Substitutions in a minibinder against UPF0301 protein NFA_55110

The target is UPF0301 protein NFA_55110 from Nocardia farcinica.

Target sequence: MARADDPDERKTQGGHGDRRRREFRGGEQVVRAGTLLLAATDLTEPTFRRSVVYIMEHNDSGSLGVVINRPSETSLADVLPRWSALAADPGTLYFGGPVKRDAALCLGTLKVGASTAGVPGLRRIDGRVVLVDLAADPERIAPLVEGIRVFAGYAGWTFGQLEGELDNEDWIVLSALPTDPISAARPDLWADVLRRQPLPMSLLATHPIEVERN

Starting binder sequence: EIVIFEIDAEDDEEYDEILDELFEEDDEDEFFKEFLKRNKVGRFLLFGDGGELYEKFKNDPRIRLRRVR

Predicted complex (target, then binder):
């Protein structure tokens, strides 16, 4: 379950009135396939802190997405060697969410003008973003995509849960660019997405990340 | 630890049955399971605690398994 930080919901601070509302409630956007959810700056829960979630499906039963900015150290060549040539830089498996045993999902970005008609193993999610069935033939997929990314795990919300987290302002709701799911933005896709936005929201991109020392 | 599951189902009913066996207990998994069914995702990776699922399905001819370190 992809859940906002319940301890940060503590009523002892007088509820949502203590938030900087002009930064987080500038507009109410409908969540749909192709929406990005960016963790709000006060979402400190380690699973989702500074995460960017790409929503793959949203309907009355719930929502499904993958965290797109958490690379692992596992080379895709070690896991799925036939697909590794299609992988966007850095060519590693990404952590898509908190579920430890769940399936990996593969997203790709179609080349401009590419057609999925009659191509097994590709399903459109939104615009040029496609779900790629890893059982398909990578040689047939390769000419159609700019790249792929494989996400181990996912983020899921049941009926009403994401709406509650949105009401609590746990997420900044934005539209994705077609290449966001395969972005090589390092170290900080979260900041890069915010930098694309008009003021004052783009000022959030200056919010620091934690830096690990070598 | 990563376990690669590849579903080699003969028809949609068998595919659905295999997914029901993989994702049987959580409401969150129900939405994800329905997503997989609609999109006929035939190959996926399990991360972390794949050992229990490996032992459950290692002799199942409907599923091809490979363990990756």

All structures and binding outcomes described here are computed predictions, not measurements.

The first mutant carries F57→Y in the binder's third helix, where F57 has no steady contact with the target. What is the predicted consequence for target engagement?

Probably weaker engagement, so the starting design stays. The mutant cannot be placed reliably on the target, and the contacts do not explain why an added hydroxyl should matter.

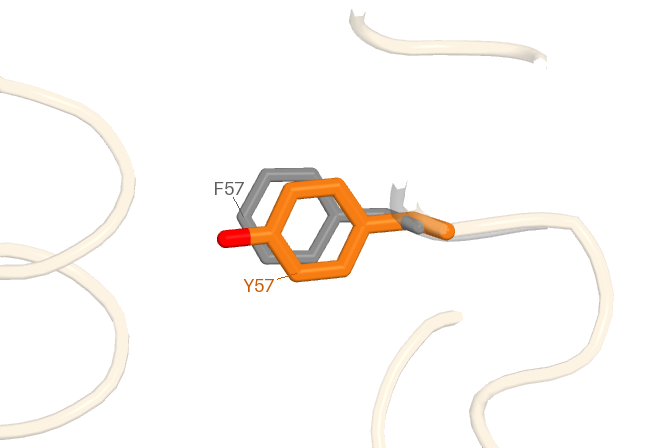
Binder F57→Y, with no target residue close enough to draw; close-ups show the old side chain in gray, the new in orange and target residues in blue. Here and below, any dashes link polar atoms that lie close in one sampled model; the discussion ignores those that don't recur across predictions.

Binder F44, in the second strand, rests against target A103, while binder loop residue D49 makes no lasting contact. Are F44→R and D49→V together good or bad for predicted binding?

Neither, and they are not kept. The binder shifts, and its R44 lies against target L134 and A135, hydrogen-bonding to the L134 backbone. Repulsion from nearby target R82 may offset these gains.

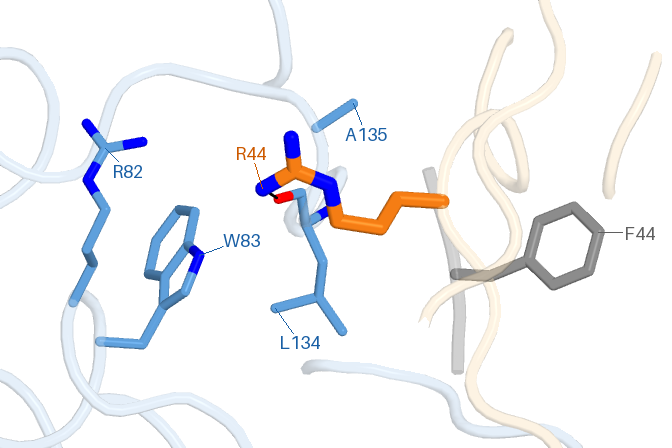
Binder F44→R, with the old binder overlaid on the new pose, beside target R82, W83, L134 and A135.

In the binder's second helix, F32 touches target L64, A103, L105 and Y154; binder loop residue V41 grazes target L131 and D133. Is the F32→L, V41→K mutant predicted to bind worse than the best design so far?

No, it is about equivalent and is set aside. Leucine retains all of the ring's partners but A103, and lysine reaches target G121. A smaller hydrophobic side chain may cover this patch adequately.

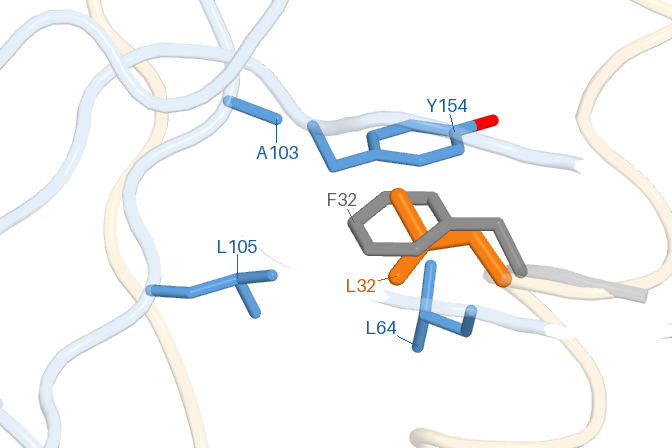
Binder F32→L with target L64, A103, L105 and Y154.

Binder V41 only brushes target L131 and D133, and binder D49 has no steady partner. Should V41→P with D49→V be expected to gain binding?

No, the mutant loses predicted binding and has no dependable bound pose. Proline restricts the backbone and valine removes a charge, but the loss cannot be assigned to either alone.

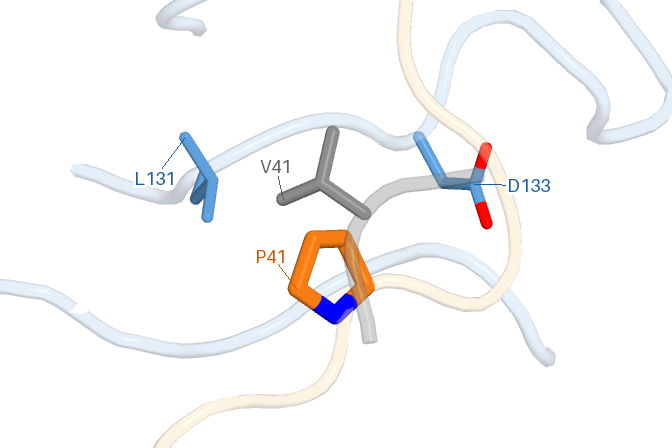
Binder V41→P with target L131 and D133.

Binder L45 contacts target L80 and A104 and forms backbone hydrogen bonds with A103 and A104. In the binder's third strand, R66 hydrogen-bonds to the backbone of target V79. In which direction do L45→V and R66→W push predicted binding?

Downward, and no reliable complex emerges. Valine has less reach than leucine, and tryptophan lacks arginine's flexible, charged tip, so either could weaken the hold on this region.

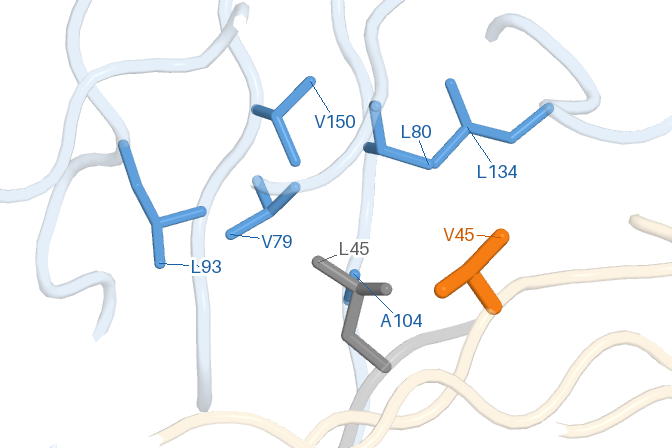
Binder L45→V with target V79, L80, L93, A104, L134 and V150.

The next mutant combines V41→P, G48→E, D49→S and G50→P. Of these binder loop residues, only V41 meets the target, lightly, at L131 and D133. What happens to predicted engagement?

It stays about the same, and the starting design remains. In a shifted pose, binder P41 contacts target L105 and L131 and makes a backbone hydrogen bond with L134; the other three find no steady partners. Proline is thus tolerated here in some combinations.

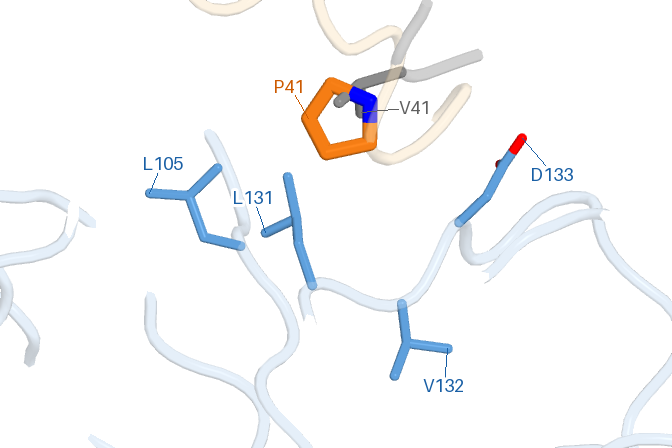
Binder V41→P with target L105, L131, V132 and D133.

F44→Y adds a hydroxyl to the binder ring that rests on target A103. Is this good or bad for modelled binding?

Good, and this mutant becomes the best design so far. Binder Y44 only skims target A104, but binder V41 now settles against target L131 and D133, while some neighboring contacts disappear. The benefit may come from reseating the loop and strand, since the tyrosine's own contact explains little.

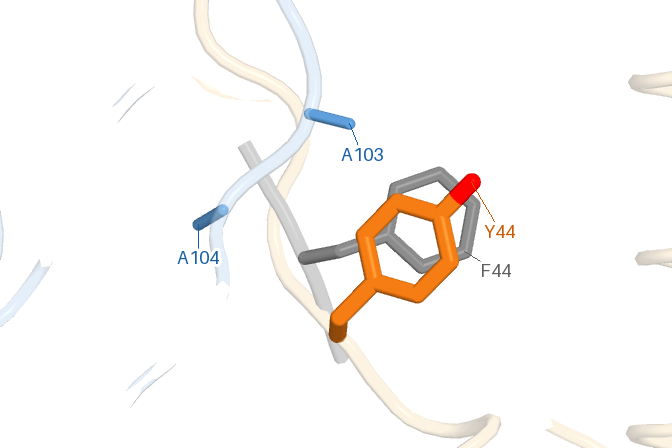
Binder F44→Y with target A103 and A104.

In this design, binder I4 touches target V79, binder F5 has no steady partner, and binder L45 touches target L80. Binder F47 contacts target L80, D102 and A104, pairing backbones with D102. Is the I4→V, F5→L, L45→F, F47→Y mutant predicted to bind worse than the best design so far?

No, it is better, and all four substitutions are kept. Binder V4 still meets target V79, binder F45 lies on target D102 and A103, and binder Y47 just grazes that D102. Binder Y44 now pairs backbones with target A104, and binder L46 reaches target V79. This suggests that the strand has slid into a different alignment, though no single substitution can be credited.

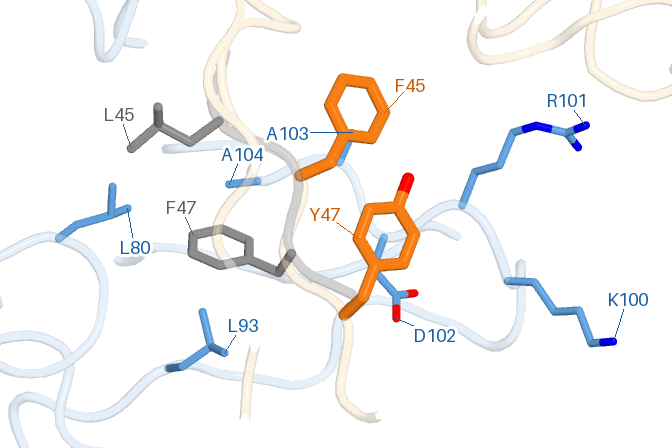
Binder F47→Y and L45→F with target L80, L93 and K100 through A104.

Binder F31 lies across target E57, N59 and S61 through L64. Binder N39 touches target L131, binder K40 brushes target R123 and D133, and binder L46 contacts target V79, L93 and A104 while pairing backbones with D102. Should F31→Y, N39→Q, K40→N and L46→R together be expected to gain binding?

No, predicted binding falls steeply, despite hydrogen bonds from binder Y31 to target E57 and G62. Binder R46 keeps its backbone pairing but brings a charge against the hydrophobic target residues V79 and L93. That is a plausible cost, although the other substitutions may share the blame.

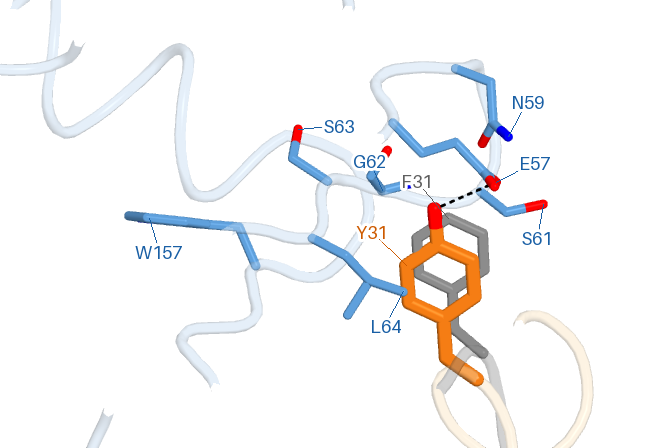
Binder F31→Y with target E57, N59, S61 through L64 and W157.

Binder L46 sits against target V79, L93 and A104, while binder F57 remains off the interface. What is the predicted consequence of L46→I with F57→Y?

Stronger engagement, and both are carried forward. Isoleucine keeps the same partners and the backbone bond to target D102, and binder L22 gains a backbone hydrogen bond to target K100. Isoleucine's preference for strands may help. Binder Y57 makes no steady contact and was probably unfavorable alone, but that was in a different background, so the credit remains unresolved.

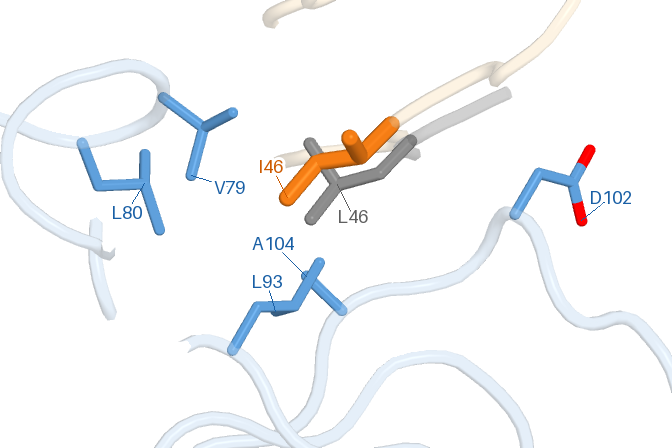
Binder L46→I with target V79, L80, L93, D102 and A104.

Binder V41 now rests on target L131 and D133. Is V41→F good or bad for predicted binding?

Bad, even though the ring reaches target G121 through R123 and L131 through D133. Binder F32 loses target K100, binder R43 loses target A135, and binder R38 approaches the like charge of target R123. The added bulk may displace its neighbors at a cost that exceeds the gain.

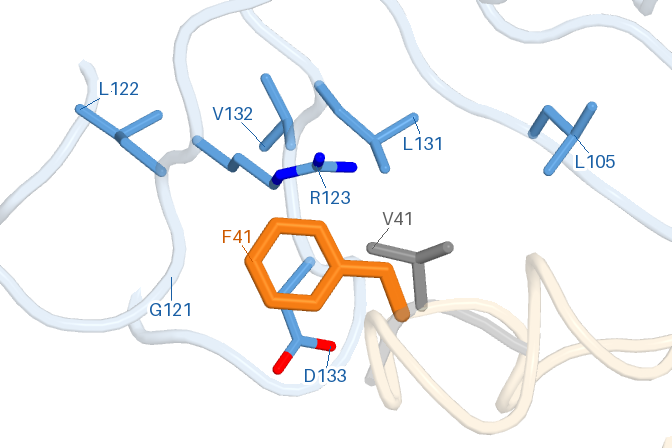
Binder V41→F with target L105, G121 through R123 and L131 through D133.

Binder V4 touches target V79, and binder F32 nestles among target L64, K100, A103, L105 and Y154. Is the V4→I, F32→W mutant predicted to bind worse than the best design so far?

Yes, far worse, with no trustworthy pose. Earlier designs accommodated isoleucine at position 4, so the likelier cause is a tryptophan too large for its site, although it is not tested alone.

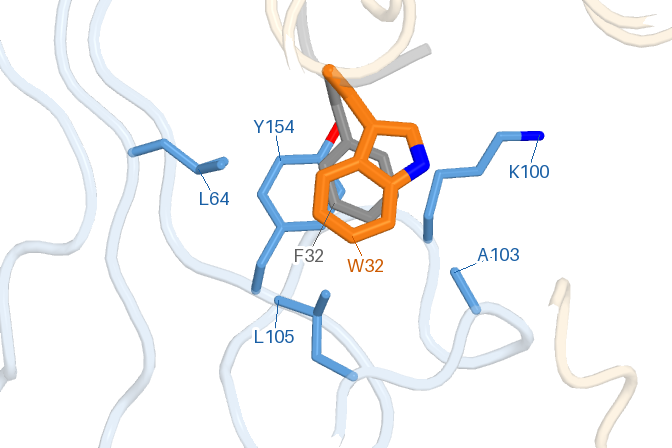
Binder F32→W with target L64, K100, A103, L105 and Y154.

Binder R43, in the loop before the second strand, leans on target A135. Should R43→Y be considered a gain in predicted binding?

No, it is a large loss. The tyrosine contacts target A103 instead, binder V4 moves from target V79 to L80, and binder F31 loses target E57. Arginine's charge may help position this loop near the acidic target D133.

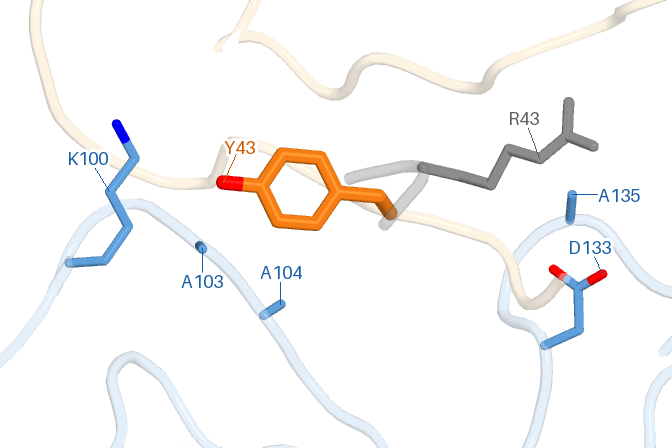
Binder R43→Y with target K100, A103, A104, D133 and A135.

Binder F31 covers the target patch from E57 to L64, and binder R38 forms a salt bridge with that E57. Binder K40 skims target D133, while binder V41 contacts target L131 and D133. In which direction do F31→I, R38→H, K40→R and V41→I push computed binding?

Downward. Binder I31 touches only target S61, L64 and T158, and binder H38 trades the salt bridge for a hydrogen bond to target R123. Binder R40 changes little, and I41 retains only target L131. Losing the flat ring and the charge pair plausibly hurts, but their effects cannot be separated.

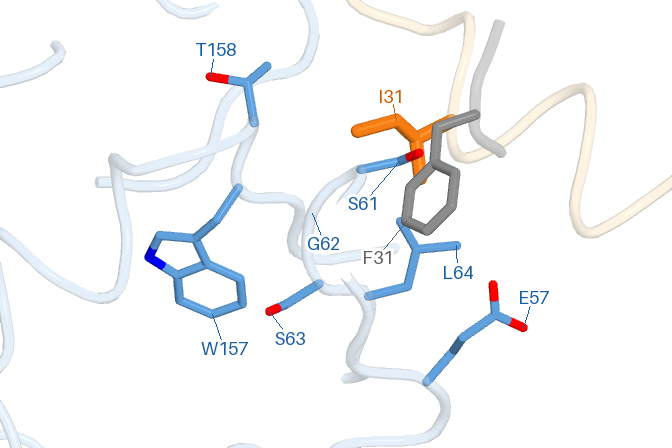
Binder F31→I with target E57, S61 through L64, W157 and T158.

Another mutant carries V4→K, F23→W, F31→N and V68→N. Binder V4 and V68 touch target V79, the latter also target D78; binder F23 touches target K100, and binder F31 spans target E57 to L64. What happens to predicted engagement?

It becomes far weaker, and the binder cannot be positioned with confidence. Three hydrophobic contact residues turn polar or charged at once, which probably makes them harder to bury against the target.

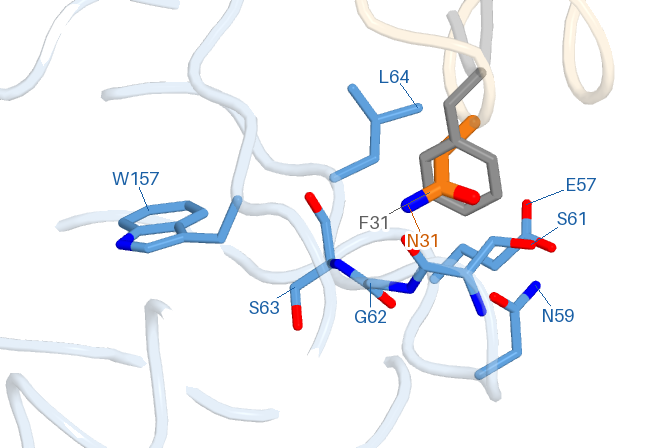
Binder F31→N with target E57, N59, S61 through L64 and W157.

L53, in the binder's third helix, has no lasting contact with the target. Is L53→V good or bad for predicted binding?

Good, and it is kept. Valine also stays off the interface, and binder Y47 loses a hydrogen bond to target D102. The contacts do not account for the improvement; altered packing within the binder is one possibility.

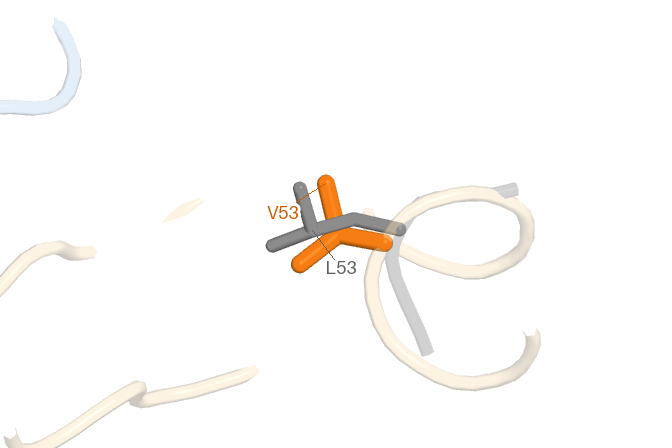
Binder L53→V, with no target residue near enough to draw.

Neither D11 nor D27, both in binder loops, steadily touches the target. Is the D11→S, D27→P mutant predicted to bind worse than the best design so far?

No, it is slightly better, and both substitutions stay. The new residues make no steady contacts themselves, but binder D26 gains a salt bridge with target K100, and binder D29 settles against target Y154. Proline may steady the loop between them, though the serine or the reduced negative charge could also contribute.

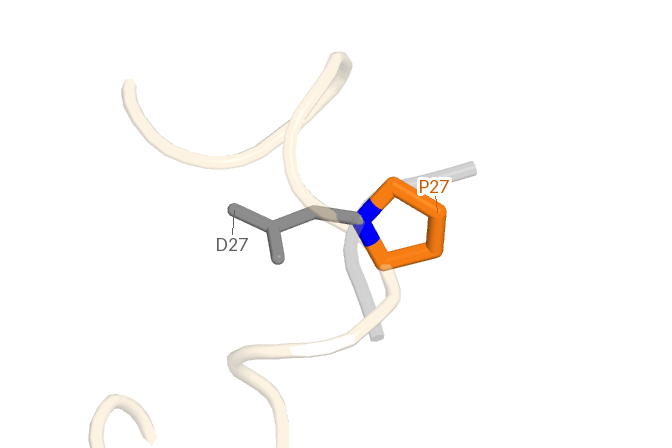
Binder D27→P, with no target residue near enough to draw.

Binder V41 touches target D133, binder Y44 lies on target L80 and L134, and binder F45 covers target D102 and A103. Binder R66 hydrogen-bonds to the backbone of target D78 and V79. Should V41→M, Y44→L, F45→Y and R66→L together be expected to gain binding?

No, the mutant loses predicted binding. Binder L44 and Y45 preserve their predecessors' contacts, M41 spreads onto target R123, L131 and V132, and binder L66 no longer holds the target. The missing arginine hydrogen bonds or the extra bulk at position 41 could be responsible.

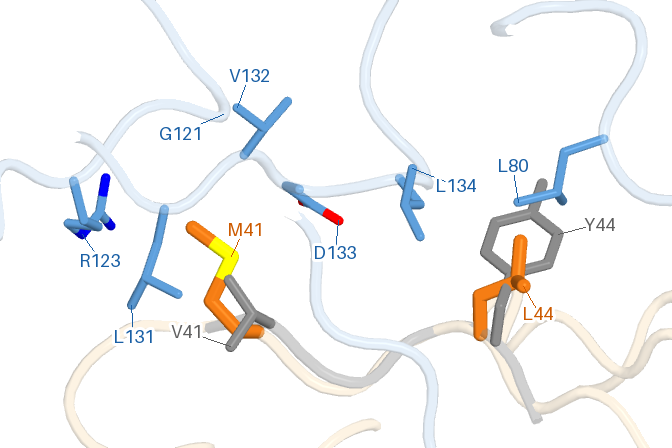
Binder Y44→L and V41→M with target L80, G121, R123 and L131 through L134.

The best design overall carries I4→V, F5→L, D11→S, D27→P, F44→Y, L45→F, L46→I, F47→Y, L53→V and F57→Y. It is predicted to bind far better than the start, with a confidently modelled interface.

Final binder sequence: EIVVLEIDAESDEEYDEILDELFEEDPEDEFFKEFLKRNKVGRYFIYGDGGEVYEKYKNDPRIRLRRVR

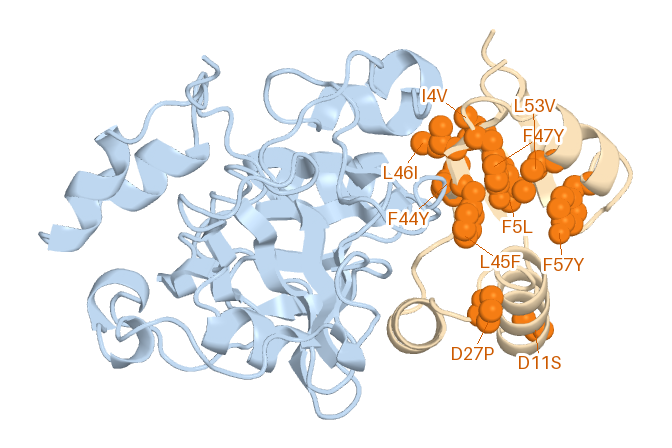
The final complex, with the target in pale blue, the binder in pale orange and side chains that differ from the start as orange spheres.

The predictions favor a binder that presents a hydrophobic helix face beside a strand that pairs with the target's backbone. On the helix, binder F31, F32 and F35 surround target L64, with F35 also reaching target M56 and L131, and binder R38 supplies a positive charge for target E57. Phenylalanine is the best-supported choice at position 31, although its replacements all come with other substitutions. At position 32, leucine appears tolerable and tryptophan risky.

Along the strand, the models favor binder Y44 against target L80 and L134, binder F45 over target D102 and A103, and a branched hydrophobic residue at binder position 46 against target V79 and L93. Backbone hydrogen bonds to target A104 and D102 align this segment. Around the edges, they favor a small hydrophobic residue at binder position 4, an acid at 26 for target K100, and arginines at 43 and 66 for target D133 and the backbone of target D78 and V79, respectively.

The clearest things to avoid in the predictions are phenylalanine at binder position 41 and tyrosine at 43. Mutants with several substitutions also argue, less directly, against a charge at 46 and against making the hydrophobic contact residues polar.